Student: How does a binder grip a site where greasy and aromatic side chains sit among charges and exposed loop backbone? Our target is a phosphotyrosine protein phosphatase I domain-containing protein from a Syntrophobacteraceae bacterium.

Target: MDEVQRKILFVCYGNACRSIMAEALARHYLGSSIQAASAGIAPLGHIPENTLLVLEELEVPSMGLHSKSIDAVPLDRFDCIINLSDMPLQAFIPRRFHDKVVDCHIQDPFGGSLDTYRKTRDLIEQVITNKLSGW

Starting nanobody: EVQLQASGGGLVQPGGSLRLSCAASGITVGTYHMSWYRQAPGKQREVVATILIVGKLGYQDSVEGRFTISRDMAKNTVYLQMNSLKPEDTAVYFCNALRTGPGRRNYWGQGTQVTVSS

In silico complex, binder last:
């Protein structure tokens, strides 16, 4: 029995591109099944325009999304932590949460063209719809 | 050619200290995320400590408070100061340099053995 959705935290380096896209896409496609949040190992502190633009292209809402540090996130509330970066997340979170971590590296689009952001968005969409849809 | 030369390992009694050094050539340590990993026999390699390009430090819980990662830009070297060593710290320790994004680079040094036993 669960009236409680599964809670997923998406993590990347800056919480500005990949994990923002993942939070938005997961909320949009799987919001009846999961609760999505995101965080960064070293947060940028704002969301680049290209991140918002590529979400808008798919009519995916981005309201309420913020760049924030994993240090400010109550990790005990999450069932799964998806590491979208190739950073060693285990160095930045307590060991008791390491079994929750799933590594799913997506190349960082930061500093790239709008097309690079689109490709990143599309890869994350595939991860969301193909790997997490039955959660 | 990029080389990460790890040194400073050895045999030490419980409670002792060692300082590992990772001298880099072919890269500048300040432009890479630098980490120490370790691998004990029969176990998976695990991260021990990381210093990000921006200077943020990360440590595995089991070593926090006992180990300190640092870097010396002038010597192009990364250090791991290991204090209050325990038998469970016995492992081969590896230095890693990572730059992410387009043009990703990931370099590993040869390991240095640390053995903590009476």
């Amino acid at each position: 029995m669960d009236e409680v959705q599964r809670k997923i935290l998406f993590v990347c380096y800056g919480n500005a591109c990949r994990s923002i896209m993942a939070e938005a896409l997961a909320r949009h496609y799987l919001g009846s099944s999961i609760q999505a949040a995101s965080a960064g190992i070293a947060p940028l502190g704002h969301i680049p325009e290209n991140t918002l633009l590529v979400l808008e292209e798919l009519e995916v809402p981005s309201m309420g999304l913020h760049s924030k540090s994993i240090d400010a996130v109550p990790l005990d509330r999450f069932d799964c932590i998806i590491n979208l970066s190739d950073m060693p997340l285990q160095a930045f979170i307590p060991r008791r949460f390491h079994d929750k971590v799933v590594d799913c590296h997506i190349q960082d689009p930061f500093g790239g063209s709008l097309d690079t952001y689109r490709k990143t968005r599309d890869l994350i969409e595939q991860v969301i719809t193909n790997k997490l849809s039955g959660w | 050619e990029v080389q990460l030369q790890a040194s400073g390992g050895g045999l030490v009694q419980p409670g002792g200290s060692l300082r590992l050094s990772c001298a880099a050539s072919g890269i500048t340590v300040g432009t890479y995320h630098m980490s120490w990993y370790r691998q004990a026999p029969g176990k998976q390699r695990e991260v021990v400590a990381t210093i990000l390009i921006v200077g943020k430090l990360g440590y595995q819980d089991s070593v926090e408070g006992r180990f300190t990662i640092s870097r010396d830009m002038a010597k192009n070297t990364v250090y791991l100061q290991m204090n209050s060593l325990k038998p469970e710290d016995t492992a081969v320790y590896f230095c890693n340099a990572l730059r992410t994004g387009p043009g990703r680079r990931n370099y590993w040094g040869q390991g240095t053995q640390v053995t903590v036993s009476s």

Tutor: It has to cover the greasy parts without stranding polar groups. Every structure and outcome we discuss is computed, not measured. Edits are always in the binder, numbered sequentially rather than by an antibody scheme.

Student: Binder T50 in CDR2 rests on target F92, and P102 in CDR3 grazes target Q107 and D108. If we make T50L and P102L, do we lose affinity?

Tutor: No, we are predicted to gain it, and this mutant becomes the running best. L50 reaches target M87, P88 and F92, while L102 skims more of the target's loop. Leucine plausibly suits the greasy patch around F92, though either edit could be responsible.

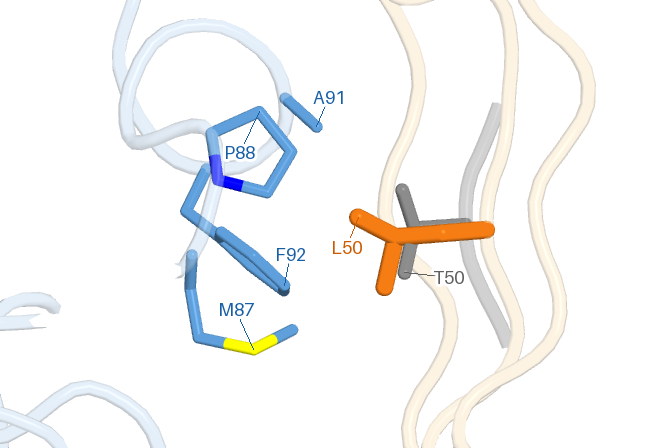
T50L beside target M87, P88, A91 and F92, with the old side chain gray, the new orange and the target blue. Here and below, any dashes link polar atoms that lie close in one sampled model; only those that persist from model to model count as bonds in the text.

Student: L52 touches target Y13 and F92, Y59 pairs backbones with target A91, and T100 meets target D86. Do L52Y, Y59M and T100H help or hurt?

Tutor: They hurt badly in the prediction, leaving no reliable pose. The larger rings may crowd the interface.

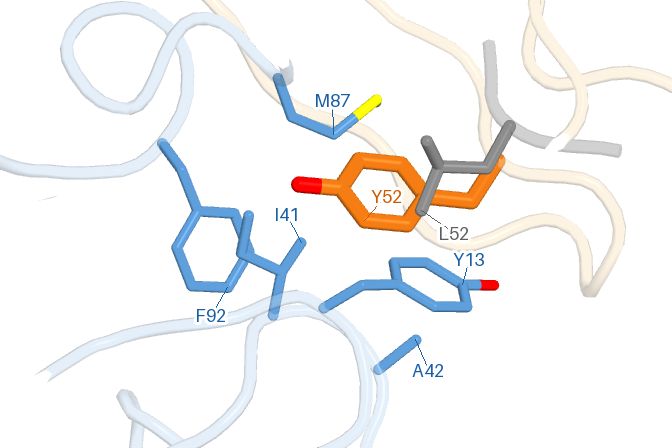
L52Y among target Y13, I41, M87 and F92.

Student: H33 in CDR1 lies against target Y13 and M87. Characterise the binding outcome of H33F with L50T and L102G, which replace both new leucines.

Tutor: Predicted binding is greatly impaired. No trustworthy arrangement emerges, so contacts cannot say why.

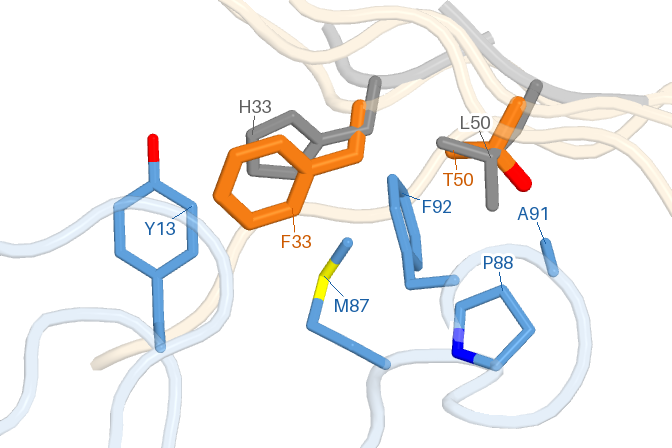
L50T and H33F near target Y13, M87, P88 and F92.

Student: L98 in CDR3 brushes target D86 and M87, and H33 still meets target Y13 and M87. Tighter or looser after H33D and L98Q?

Tutor: Tighter, as modelled, and both edits carry forward. D33 hydrogen-bonds to target Y13, while Q98 remains peripheral. Binder D61 gains a salt bridge to target R95 and a hydrogen bond to target H98, though some framework packing goes. A carboxylate probably suits the tyrosine hydroxyl.

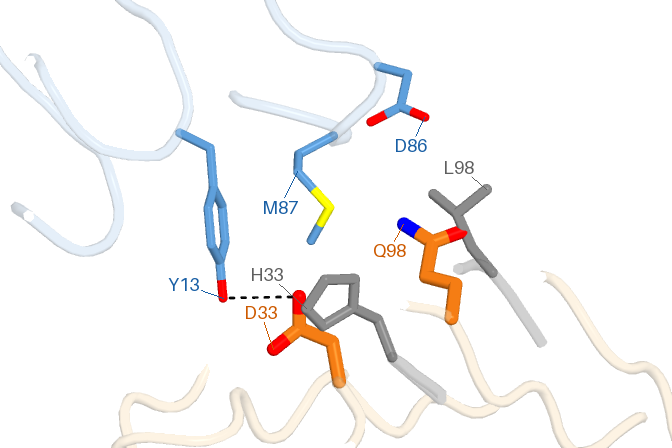
H33D and L98Q beside target Y13, D86 and M87.

Student: L50 covers target P88 and F92, and T100 now touches target Y13 and hydrogen-bonds to D108. What do L50F and T100S do to affinity?

Tutor: They lower predicted affinity. F50 adds target M87 and S100 keeps both partners, so the contacts don't explain the drop.

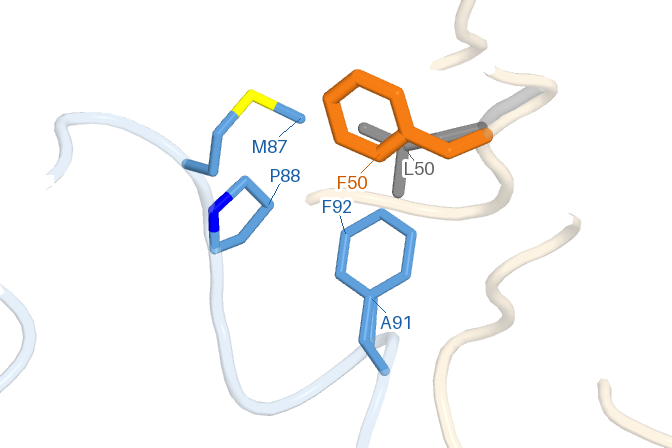
L50F against target M87, P88, A91 and F92.

Student: Could D33E and L50Y, at the contacts with target Y13, P88 and F92, boost binding?

Tutor: No, they likely reduce it sharply, and no dependable pose is predicted. Glutamate may overshoot the hydrogen bond, or tyrosine may be too bulky.

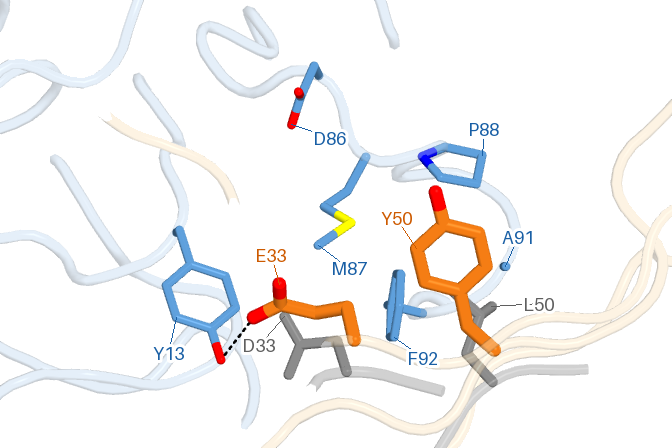
L50Y and D33E near target Y13, M87, P88 and F92.

Student: D33 bonds to target Y13, and L102 now pairs backbones with target F110 and touches G111 and G112. If we revert with D33H and L102P, do we lose affinity?

Tutor: Yes, predicted affinity falls steeply. H33 packs without the hydrogen bond, and P102 only grazes the loop. Proline lacks a backbone NH, which could explain the lost pairing.

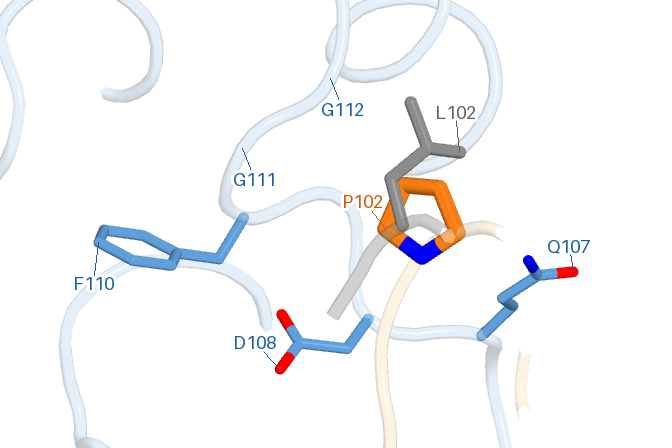
L102P beside target Q107, D108 and F110.

Student: I53 brushes target Y13, G58 grazes target A91 and F92, and the G101 backbone bonds to target D108. Do I53L, G58Y and G101H help or hurt?

Tutor: They are predicted to hurt greatly, with no convincing pose. Either glycine may occupy a space too tight for a ring.

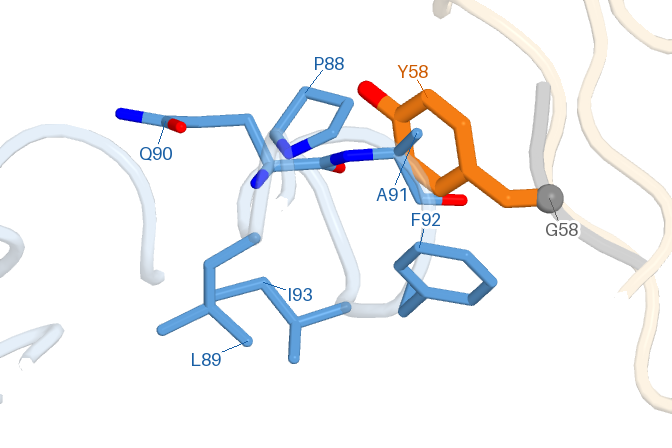
G58Y laid onto the earlier design's pose, near target P88, A91 and F92.

Student: V54 skims target A42, and G58 sits by target A91 and F92. Characterise the outcome of V54M and G58T.

Tutor: Severely impaired binding is predicted, and the placement is uncertain. Perhaps even threonine is too big at 58, but methionine could also be at fault.

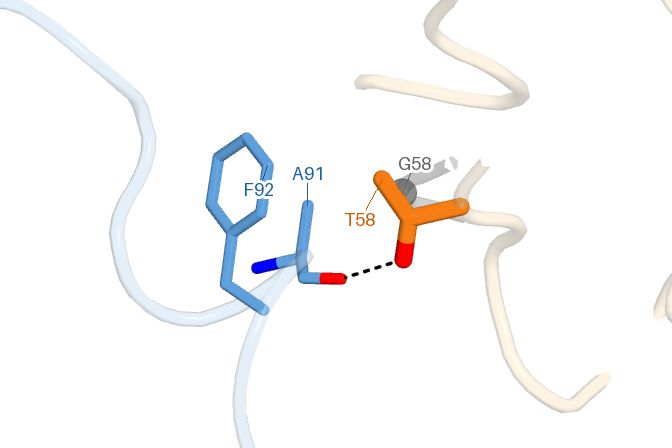
G58T next to target A91 and F92.

Student: K56 forms a salt bridge with target D71, bonds to the I41 backbone and touches F92. I53 borders target Y13, and L102 pairs with target F110. Tighter or looser after I53S, K56Y and L102V?

Tutor: Much looser, by prediction. S53 stays marginal and V102 keeps the pairing. Y56 rests on target I41, A42 and P43 without lysine's polar bonds, which seems the likeliest cost.

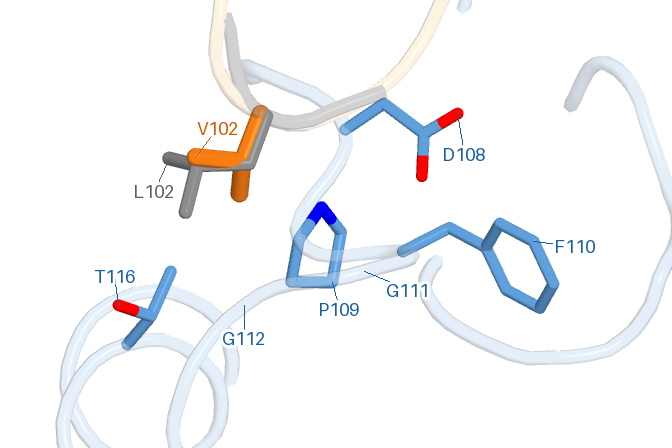
L102V along target P109, F110, G111 and G112.

Student: What do D33T and G58Y do to affinity, given D33's bond to target Y13 and G58's light touch on target A91 and F92?

Tutor: They lower it greatly in the model, with no credible pose. Losing the carboxylate or filling glycine's space could each account for that.

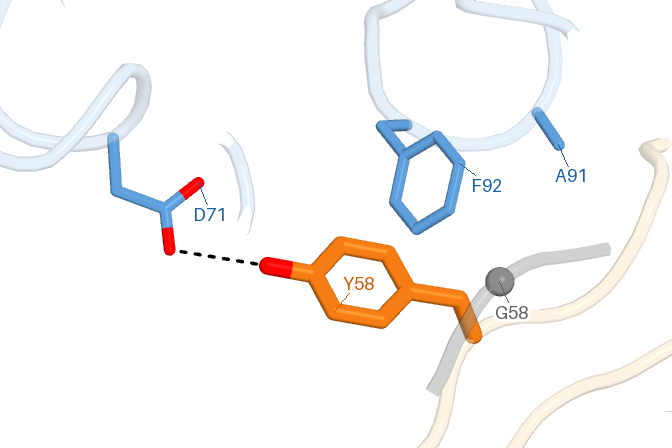
G58Y near target D71, A91 and F92.

Student: Q98 grazes target D86 and M87, L102 pairs with target F110, and G103 has no steady partner. Could Q98Y, L102H and G103D boost binding?

Tutor: Yes, a boost is predicted, and this becomes the running best. Y98 hydrogen-bonds to target D86 and lies against M87. H102 pairs backbones with both target D108 and F110 and touches G112 and T116, while D103 stays free. The added bonds probably help, though no edit is isolated.

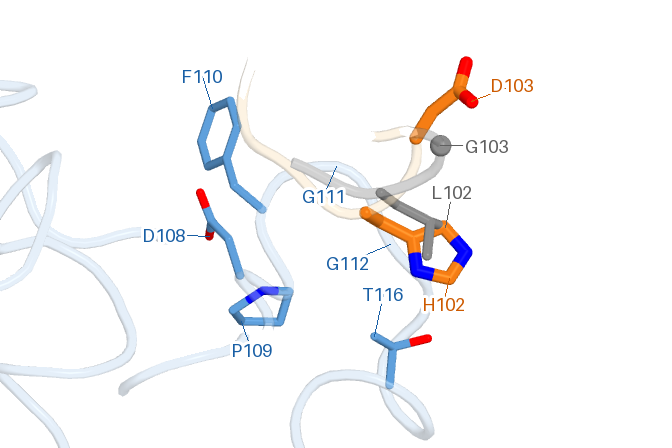
L102H and G103D by target D108, F110, G112 and T116.

Student: Y98 and H102 hold those contacts, and G101 bonds to target D108. If we make Y98R, G101F and H102A, do we lose affinity?

Tutor: Yes, computed affinity falls. R98 hardly reaches target D86, F101 leans on target F110, and A102 keeps the F110 pairing. Binder positions 100 to 102 all lose their bonds to target D108, a plausible cause.

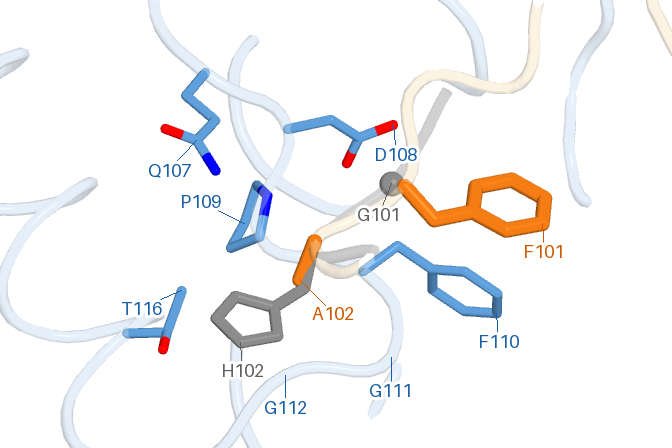
H102A and G101F near target D108, P109 and F110.

Student: With D33 bonded to target Y13 and V54 skimming target A42, do D33Y and V54L help or hurt?

Tutor: They hurt predicted binding heavily. Y33 touches target Y13 and M87 without a hydrogen bond, and L54 finds no lasting contact. Packing seems a poor substitute for that bond.

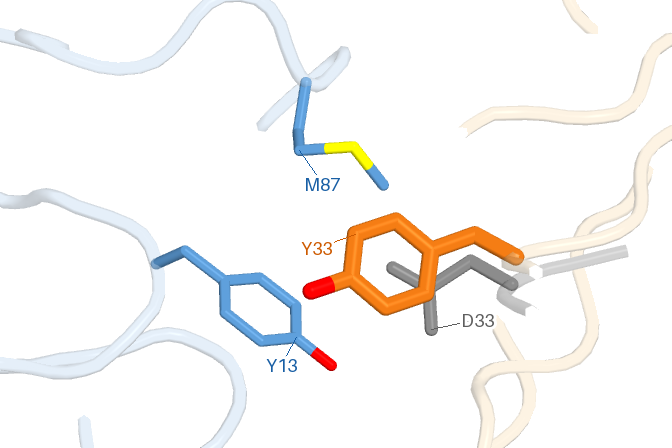
D33Y beside target Y13 and M87.

Student: Characterise the outcome of D33F and K56I, which replace the polar partners of target Y13, D71 and I41.

Tutor: Modelled binding is greatly impaired, with no settled pose. Neither new side chain can hydrogen-bond, which may be why.

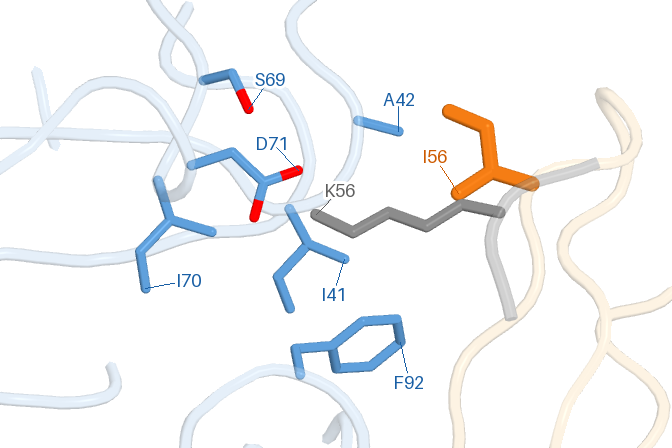
K56I among target I41, D71 and F92.

Student: G58 grazes target A91 and F92, Y59 pairs with that A91, and Y98 bonds to target D86. Tighter or looser after G58R, Y59Q and Y98F?

Tutor: Far looser, as predicted. R58 gains a salt bridge to target D71, but binder K56 loses target I41 and F92, Q59 loses the backbone pairing, and F98 packs without its hydrogen bond. One new salt bridge apparently cannot repay those losses.

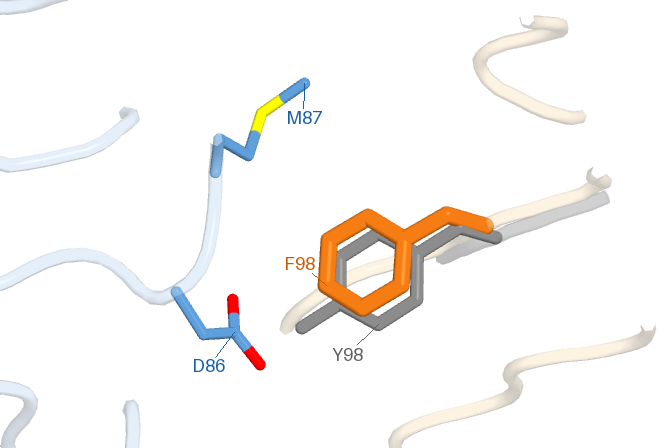
Y98F beside target D86 and M87.

Student: Which design is best overall?

Tutor: The one carrying H33D, T50L, L98Y, P102H and G103D, predicted to bind far better than the start: EVQLQASGGGLVQPGGSLRLSCAASGITVGTYDMSWYRQAPGKQREVVALILIVGKLGYQDSVEGRFTISRDMAKNTVYLQMNSLKPEDTAVYFCNAYRTGHDRRNYWGQGTQVTVSS

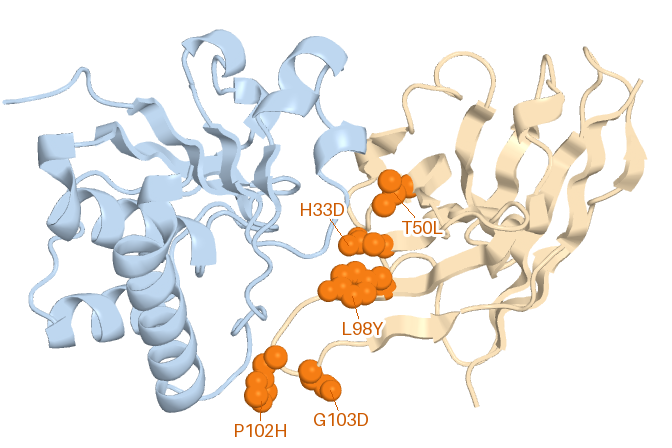
The final complex, with the target pale blue, the binder pale orange and side chains that differ from the start as orange spheres.

Student: What does this target want from a binder?

Tutor: The predictions favor leucines at binder 50 and 52 over target F92, surrounded by polar partners: a short carboxylate at 33 for target Y13, lysine at 56 for target D71 and I41, aspartate at 61 for target R95, and tyrosine at 98 with arginine at 104 for target D86. They also favor backbone pairing from 59 to target A91, and threonine, glycine and histidine at 100 to 102, bonded along target D108 and F110.

They disfavor replacing binder D33 or K56, aromatic rings at 50, side chains at 58 or 101, and proline at 102. Every mutant combines edits, so each preference remains an inference.